User: The target is the regulatory protein RecX from Nitrospinaceae.

Target sequence: MWIWGMRVNPLNPKAKNPPRPRPPDRPAMPPEEEVQQARSLAYRYLSYRDRSERETADHLRKKGLDEVVVQETLRYLKEANYLDDRRFAEHWARTRAENKQFGKYRLRQELVGKGLTQDLIDETLDALFDTVREIDLARACVEKKLRSMQDLDPDKKKRRLTGLLQRKGFSSHIIYQVLD

Starting binder: PELTEEERKERRRAARLPLALASFARRLPLAVLAGLEDGLLNGLSPEQTAAAVIENLEKVVERFEEEEAEAD

In silico complex, binder last:
Amino acid sequence: MWIWGMRVNPLNPKAKNPPRPRPPDRPAMPPEEEVQQARSLAYRYLSYRDRSERETADHLRKKGLDEVVVQETLRYLKEANYLDDRRFAEHWARTRAENKQFGKYRLRQELVGKGLTQDLIDETLDALFDTVREIDLARACVEKKLRSMQDLDPDKKKRRLTGLLQRKGFSSHIIYQVLD
Amino acid sequence: PELTEEERKERRRAARLPLALASFARRLPLAVLAGLEDGLLNGLSPEQTAAAVIENLEKVVERFEEEEAEAD
């Protein structure tokens, strides 16, 4: 099950006589320079905003880092508390709900896209909506949108608001309650 | 009683501020670490490394200000 990077190869890190670099199509043991590069990339990526573990892994992979180096870097970042999917989920869900007036279904979709587990997503959304009423988010969304709507008849306004609330991830029950 | 738009904005701002500050505070050490690692990787002098760190910190502050403006 273990690959060479997961067991920390003693022949590579800080060796006085490191192995010669291999051709690019098959990376050798991760050099200290590649580990340092991965950490620098990760620190910068995380300094822009909080990220999920999966987002960070994908970012490092797109930079062409060896999978062993990616996994070692993720382990280090989690140990140092620079990565925390629970913290990320809580902050992401609340920020998106308050700033974009997203409903429960849209928030769930976004968190799934960030690679979070179903159990953590359920916990996160339950906690959020214990403190914020989802219908209040939908009402705020409508009030915000109404200020930019001009010269529309009532049926056209209702149709546009229904579509907006559907895209924002509100249930049909909430949509009808807000627009009735 | 019905709240005005400005009153609703202030309530949203007050509710989100502690989380925004916690997020900002967590990102400052990362900006420092990114600059230090870049200095080591590129063989920068201590003065050049400090300048890179300061530049990274300035970007985090700018990003935070943009996030607060976007939330309004």
């Amino acid at each position: 099950m273990w690959i060479w990077g997961m067991r920390v190869n003693p022949l590579n890190p800080k060796a006085k006589n490191p192995p010669r670099p291999r051709p690019p199509d098959r990376p050798a043991m991760p050099p200290e320079e590649e580990v340092q590069q991965a950490r620098s990339l990760a620190y910068r990526y995380l300094s822009y905003r909080d990220r999920s573990e999966r987002e960070t892994a994908d970012h490092l992979r797109k930079k062409g880092l060896d999978e062993v180096v990616v996994q070692e870097t993720l382990r280090y970042l989690k140990e140092a508390n620079y990565l925390d999917d629970r913290r990320f989920a809580e902050h992401w869900a609340r920020t998106r709900a308050e700033n974009k007036q997203f409903g429960k279904y849209r928030l769930r979709q976004e968190l799934v896209g960030k690679g979070l587990t179903q159990d953590l997503i359920d916990e996160t959304l339950d906690a959020l909506f214990d403190t914020v009423r989802e219908i209040d988010l939908a009402r705020a969304c409508v009030e915000k949108k109404l200020r930019s709507m001009q010269d529309l008849d009532p049926d056209k306004k209702k149709r546009r608001l229904t579509g907006l609330l559907q895209r924002k991830g509100f249930s049909s029950h909430i949509i009808y309650q807000v627009l009735d | 009683p019905e709240l005005t738009e400005e009153e609703r904005k202030e309530r949203r701002r007050a509710a989100r501020l502690p989380l925004a500050l916690a997020s900002f505070a967590r990102r400052l050490p990362l900006a420092v670490l990114a600059g230090l690692e870049d200095g080591l990787l590129n063989g920068l002098s201590p003065e050049q490394t400090a300048a890179a760190v300061i530049e990274n910190l300035e970007k985090v502050v700018e990003r935070f200000e943009e996030e607060e403006a976007e939330a309004d």

All structures and binding effects here are computed predictions, not laboratory measurements.

The first round is E37P. The binder's Glu37, in helix 1, rests against the target's Ser40 and Tyr43. What happens?

Reply: The predicted loss is large, and the starting design remains the current lead. The variant cannot be placed on the target with confidence. Proline lacks the backbone NH that a helix needs for hydrogen bonding, so it probably distorts helix 1 where it meets the target.

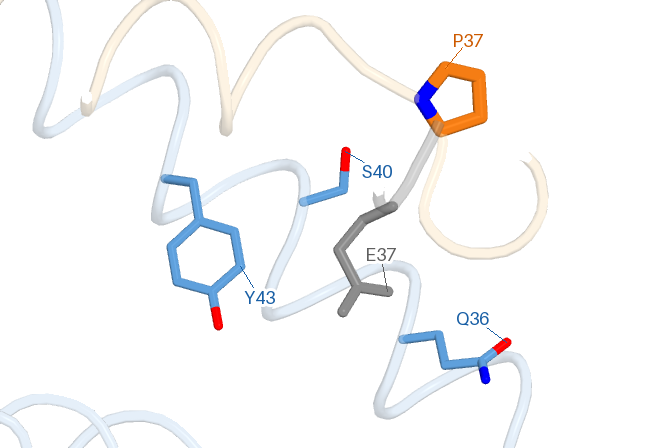
E37P, laid onto the earlier pose, with the old side chain in gray, the new one in orange and the target's Gln36, Ser40 and Tyr43 in blue. These views use one predicted model apiece and draw its polar contacts as dashes; the discussion ignores those that don't recur across predictions.

User: What about V60H? The binder's Val60, in helix 2, packs against the target's Ser47.

Reply: It is predicted to bind worse, so Val60 stays. Histidine hydrogen-bonds to the backbone of the target's Ser47, as does the binder's Arg27, and the binder's Glu37 gains a bond to the target's Gln36. Even so, the bulkier, polar ring may fit less comfortably than valine.

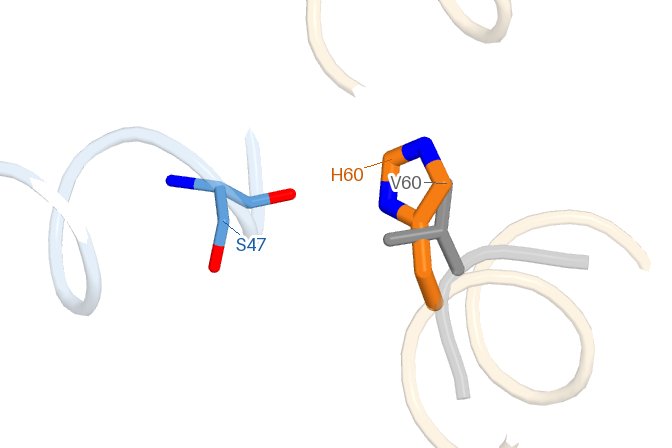
V60H beside the target's Ser47.

User: Next is D38E. The binder's Asp38, in helix 1, hydrogen-bonds to the target's Ser40 and forms a salt bridge with its Arg44.

Reply: The modelled interface improves, and this becomes the current lead. Glu38 keeps the salt bridge and gives up the bond to Ser40. Its extra methylene may let it meet the arginine at a better angle, and glutamate generally suits a helix better than aspartate.

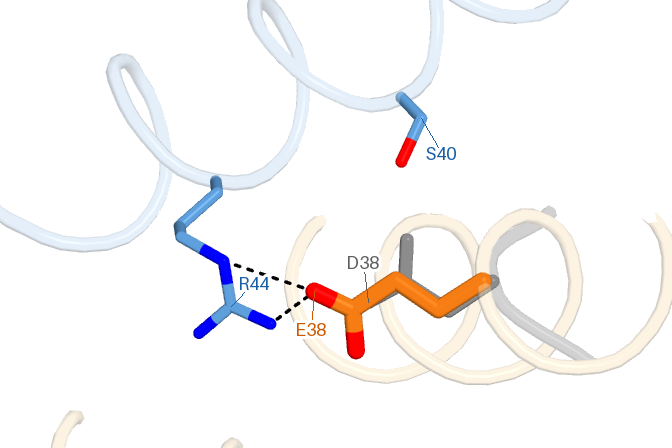
D38E with the target's Ser40 and Arg44.

User: In the current lead, Lys9 of helix 1 sits near the target's Arg147, another positive charge. How does K9Y fare?

Reply: Predicted affinity is essentially unchanged, and the mutation is not kept. Tyrosine makes no lasting contact with the target. The like-charge pairing disappears, but it probably costs little between such flexible side chains.

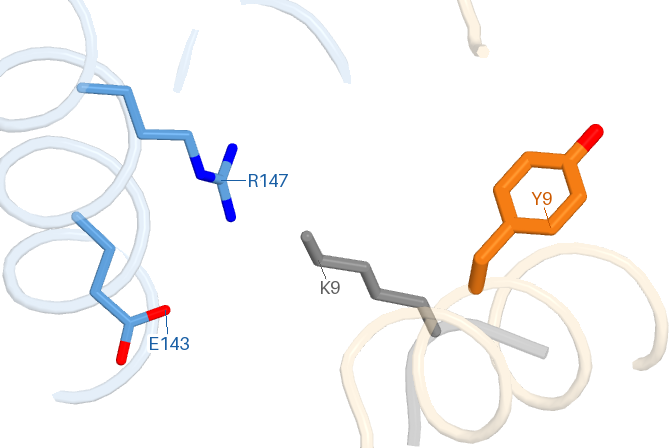
K9Y with the target's Glu143 and Arg147.

User: And V60T, again replacing the binder's valine against the target's Ser47?

Reply: The prediction is about level, so the current lead keeps valine. Threonine hydrogen-bonds to the backbone of Ser47. Histidine makes such a bond too and fares worse, which suggests that threonine is tolerated for its valine-like size and branched shape.

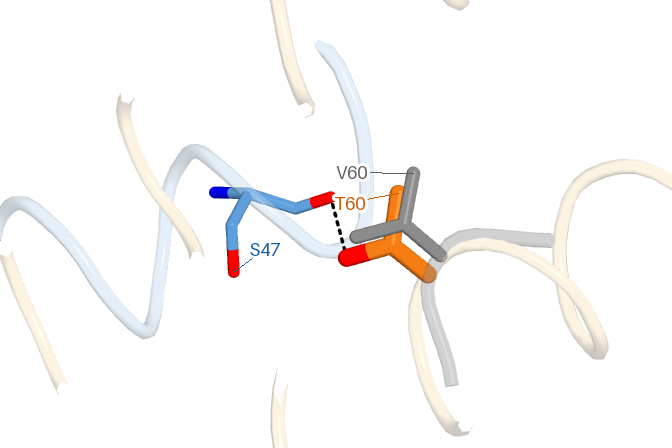
V60T beside the target's Ser47.

User: The binder's Leu30, in helix 1, nestles among the target's Tyr43, Leu46, Ser47 and Tyr82. What does L30W do?

Reply: The modelled interface deteriorates sharply, and the mutation is dropped. No reliable bound arrangement emerges. Those target residues form a largely hydrophobic pocket that leucine probably fills already, leaving too little room for tryptophan's double ring.

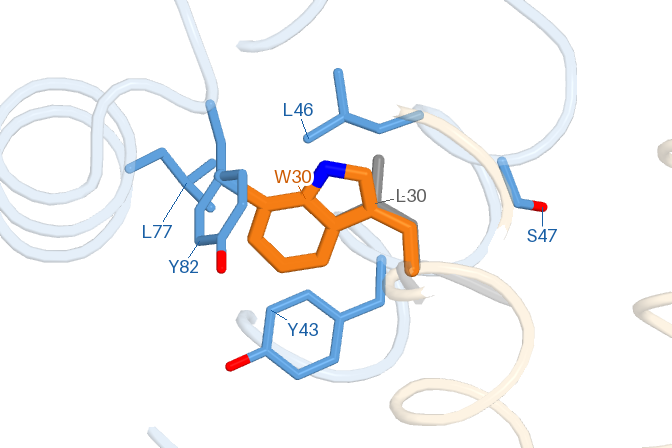
L30W with the target's Tyr43, Leu46, Ser47, Leu77 and Tyr82.

User: This round is L19I. The binder's Leu19, in helix 1, only grazes the target's Arg94.

Reply: There is no clear predicted gain or loss, and Leu19 stays. Isoleucine brushes the target's His91 instead. With contact this light, one hydrophobic side chain seems able to stand in for another of the same size.

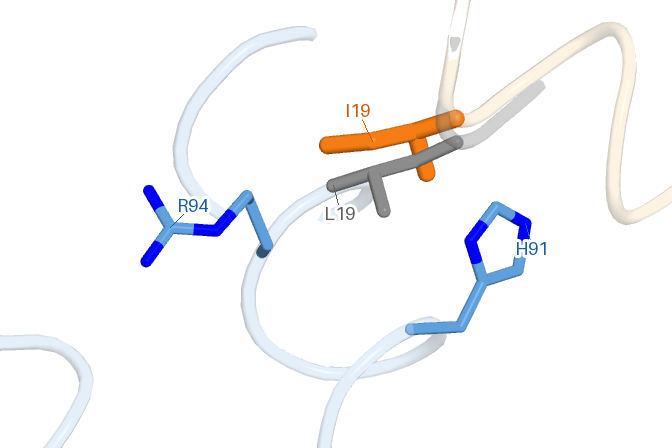
L19I with the target's His91 and Arg94.

User: How about V60A, at the binder's contact with the target's Ser47?

Reply: Predicted affinity falls, so the current lead is unchanged. Alanine hardly reaches Ser47, the binder shifts, and its Leu33 loses contact with the target's Tyr82. With histidine also worse and threonine level, the position appears to prefer a medium-sized, branched side chain.

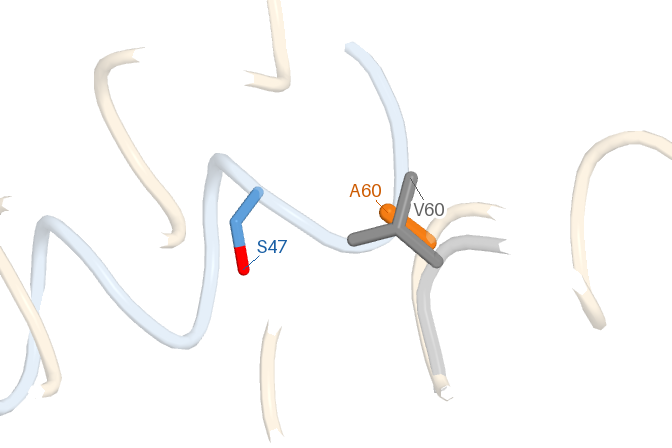
V60A beside the target's Ser47, with the old binder laid onto the new pose.

User: The binder's Glu5, early in helix 1, lies near the like-charged Glu143 of the target. What comes of E5Q?

Reply: It is predicted to bind about as well and is not carried forward. Glutamine lightly touches the target's Arg147, the binder repositions, and its Arg8 forms a salt bridge with the target's Glu143. That looks favorable, and the contacts do not explain why it brings no benefit.

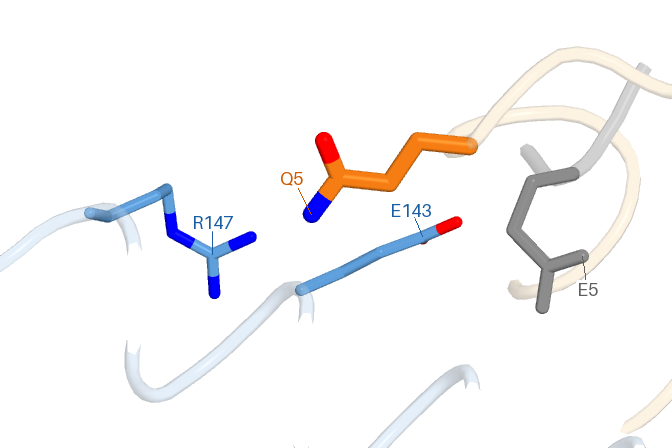
E5Q with the target's Glu143 and Arg147.

User: Now R63W. The binder's Arg63, in helix 2, lies against the target's Tyr48.

Reply: This gives a large predicted loss, so Arg63 remains. The variant's position on the target is too uncertain to read contacts from. Arginine can bend to lay its flat, charged tip against an aromatic ring, whereas tryptophan may be too wide and rigid for the space.

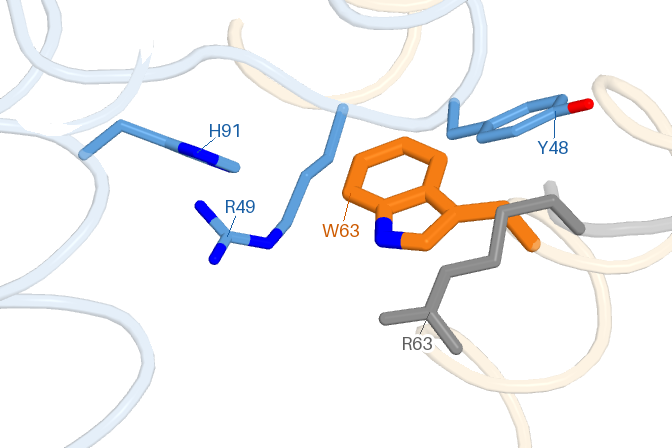
R63W with the target's Tyr48, Arg49 and His91.

User: What about R16Y? The binder's Arg16, in helix 1, has only slight contact with the target's Glu98.

Reply: Predicted affinity holds steady, and the current lead keeps arginine. Tyrosine packs against the target's Thr95 and the binder shifts. Its Arg8 and Arg12 form salt bridges with the target's Asp136 and Glu98, respectively, and its Leu19 settles against the target's Arg94. This end of the helix may have several similarly favorable ways to sit.

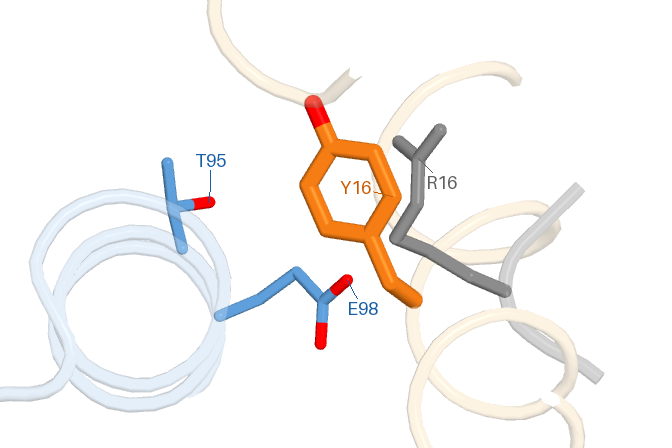
R16Y with the target's Thr95 and Glu98.

User: The binder's Arg27, in helix 1, packs against the target's Ser47 and Arg49 and hydrogen-bonds to the backbone of its Tyr48. How does R27L do?

Reply: It is predicted to bind far worse and is set aside. The complex has no dependable modelled arrangement. Leucine is shorter and its side chain cannot donate a hydrogen bond, so the binder probably loses an anchor where the target's helix turns into a loop.

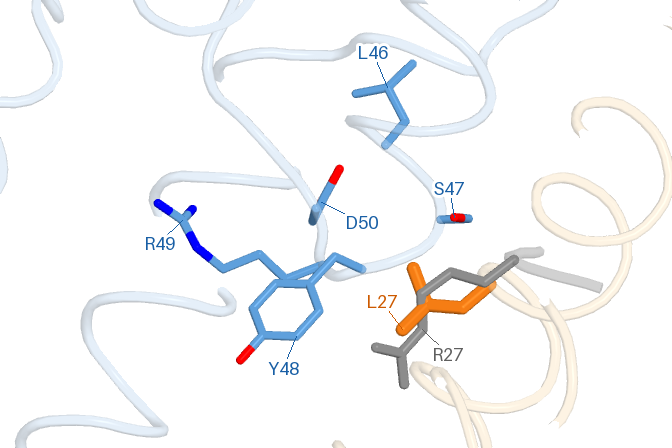
R27L with the target's Leu46, Ser47, Tyr48, Arg49 and Asp50.

User: Next is E37N. In the current lead, Glu37 hydrogen-bonds to the target's Gln36 and rests on its Ser40 and Tyr43.

Reply: Predicted affinity rises, and the current lead now carries E37N/D38E. Asparagine keeps the packing on Ser40 and Tyr43 without the bond to Gln36. Far along the helix, the binder's Glu2 gains a salt bridge with the target's Arg133, while its Glu5 and Arg8 touch the target's Ala140 and Asp136, respectively. A shorter, neutral side chain may let the helix seat better while sparing the backbone the strain of proline.

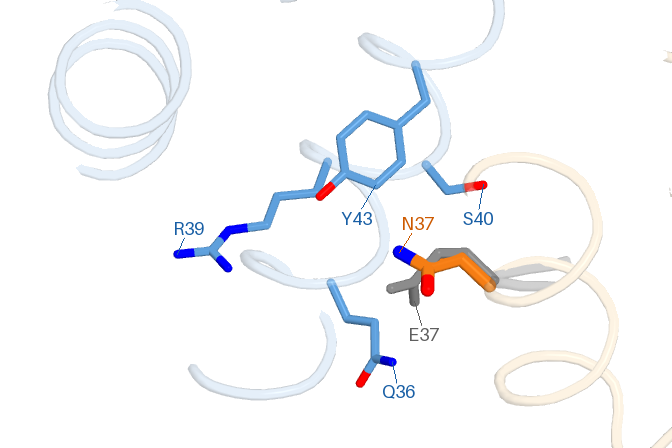
E37N with the target's Gln36, Arg39, Ser40 and Tyr43.

User: And L30I, where the binder's leucine sits among the target's Tyr43, Leu46, Ser47 and Tyr82?

Reply: The modelled interface is neither better nor worse, so leucine stays. Isoleucine touches the same residues, although the binder's Asn56 loses its hydrogen bond to the target's Arg44. Set beside tryptophan, this suggests the pocket accepts different branching as long as the volume is similar.

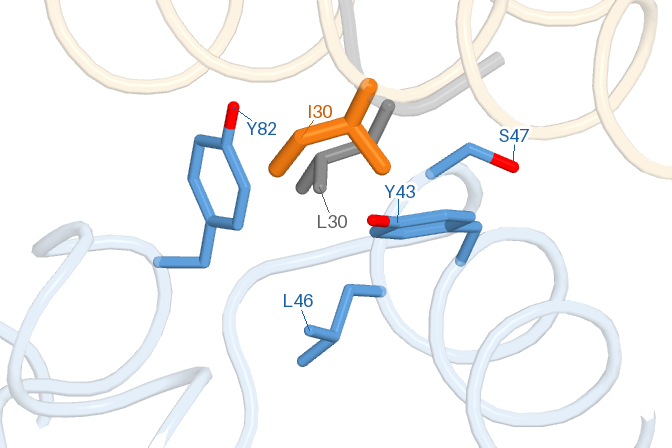
L30I with the target's Tyr43, Leu46, Ser47 and Tyr82.

User: The binder's Leu44 lies in the loop between its helices and has no persistent contact with the target. What does L44D do?

Reply: It brings a predicted gain and joins the current lead. Aspartate has no persistent contact either. The binder's Lys59 is no longer close to the target's like-charged Arg44, and its Val60 stops packing on the target's Ser47. These changes do not clearly explain the gain, though a polar residue may suit the loop better or adjust how helix 2 sits.

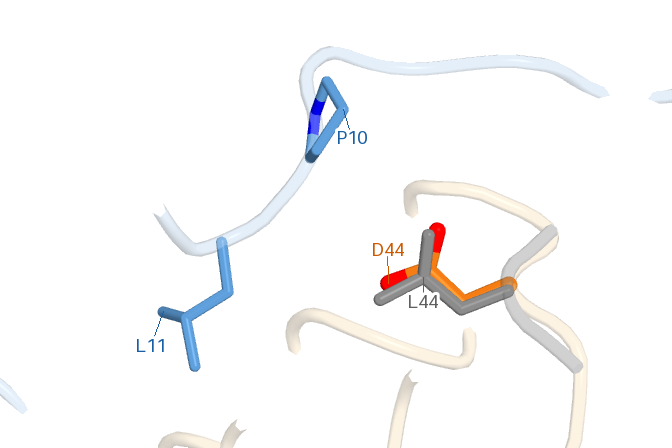
L44D with the target's Pro10 and Leu11, the old binder laid onto the new pose.

User: What about E55D? The binder's Glu55, in helix 2, also makes no regular contact with the target.

Reply: Predicted binding is about the same, and the mutation is left out. Aspartate likewise stays clear of the target. The charge is preserved, so a slightly shorter side chain here probably matters little.

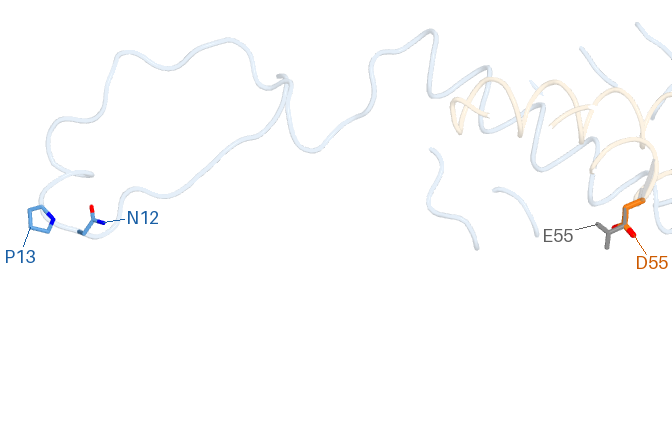
E55D with the target's Asn12 and Pro13.

User: Then L19G. In the current lead, Leu19 packs against the target's Glu90 and His91.

Reply: Predicted affinity falls steeply, so Leu19 is retained. Glycine loses touch with the target and the binder shifts. The salt bridges from its Glu2 and Arg8 to the target's Arg133 and Asp136 disappear, and its Lys59 again nears the target's Arg44. Unlike isoleucine, glycine offers no packing surface and tends to loosen a helix, and either could unseat this end.

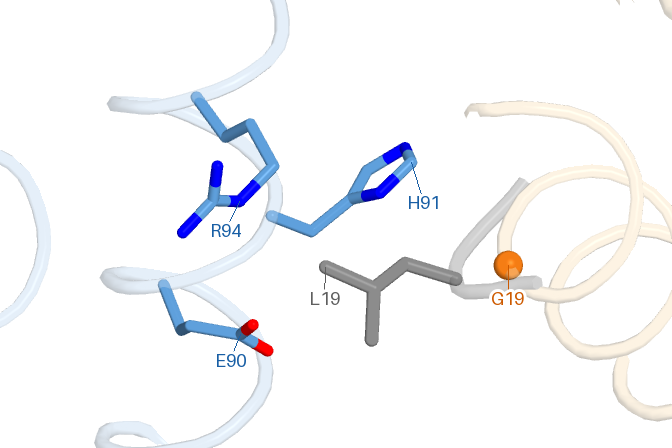
L19G with the target's Glu90, His91 and Arg94.

User: Which design comes out best, and what does this target want from a binder?

Reply: The best is E37N/D38E/L44D, which is predicted to bind far better than the start and has a confidently modelled interface.

Final binder: PELTEEERKERRRAARLPLALASFARRLPLAVLAGLNEGLLNGDSPEQTAAAVIENLEKVVERFEEEEAEAD

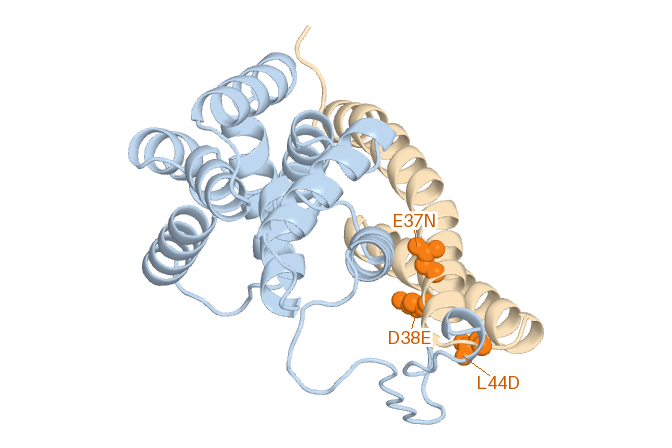
The whole final complex, with the target in pale blue, the binder in pale orange and the side chains that differ from the start as orange spheres.

The predictions favor a long helix lying across the target's Tyr43 and Ser47. Binder position 30 needs a leucine-sized hydrophobic side chain for the pocket these form with Leu46 and Tyr82. The binder's Leu33 and Ala34 extend that packing, though neither is varied here. Arginine is favored at binder position 27, bonding to the target's backbone at Ser47 and Tyr48, and at 63, lying against the target's Tyr48.

Nearby, the predictions prefer a neutral asparagine at binder position 37 and a glutamate at 38 to pair with the target's Arg44. Position 19 of the binder does well with leucine, near the target's Glu90 and His91, and tolerated isoleucine in an earlier lead. At 60, valine or threonine is preferred to histidine or alanine, although the valine's direct contact is gone in the final design. Aspartate is favored in the binder's loop at 44, for uncertain reasons.

The binder's Glu2, Arg8, Arg16 and Arg26 form salt bridges with the target's Arg133, Asp136, Glu98 and Asp50, respectively, yet the mutations tried at binder positions 5, 9, 16 and 55 make little predicted difference. The predictions weigh most heavily against proline at 37, glycine at 19, tryptophan at 30 or 63, and leucine at 27. Overall, they favor an intact helix and side chains sized to their sites over simply adding hydrogen bonds or salt bridges.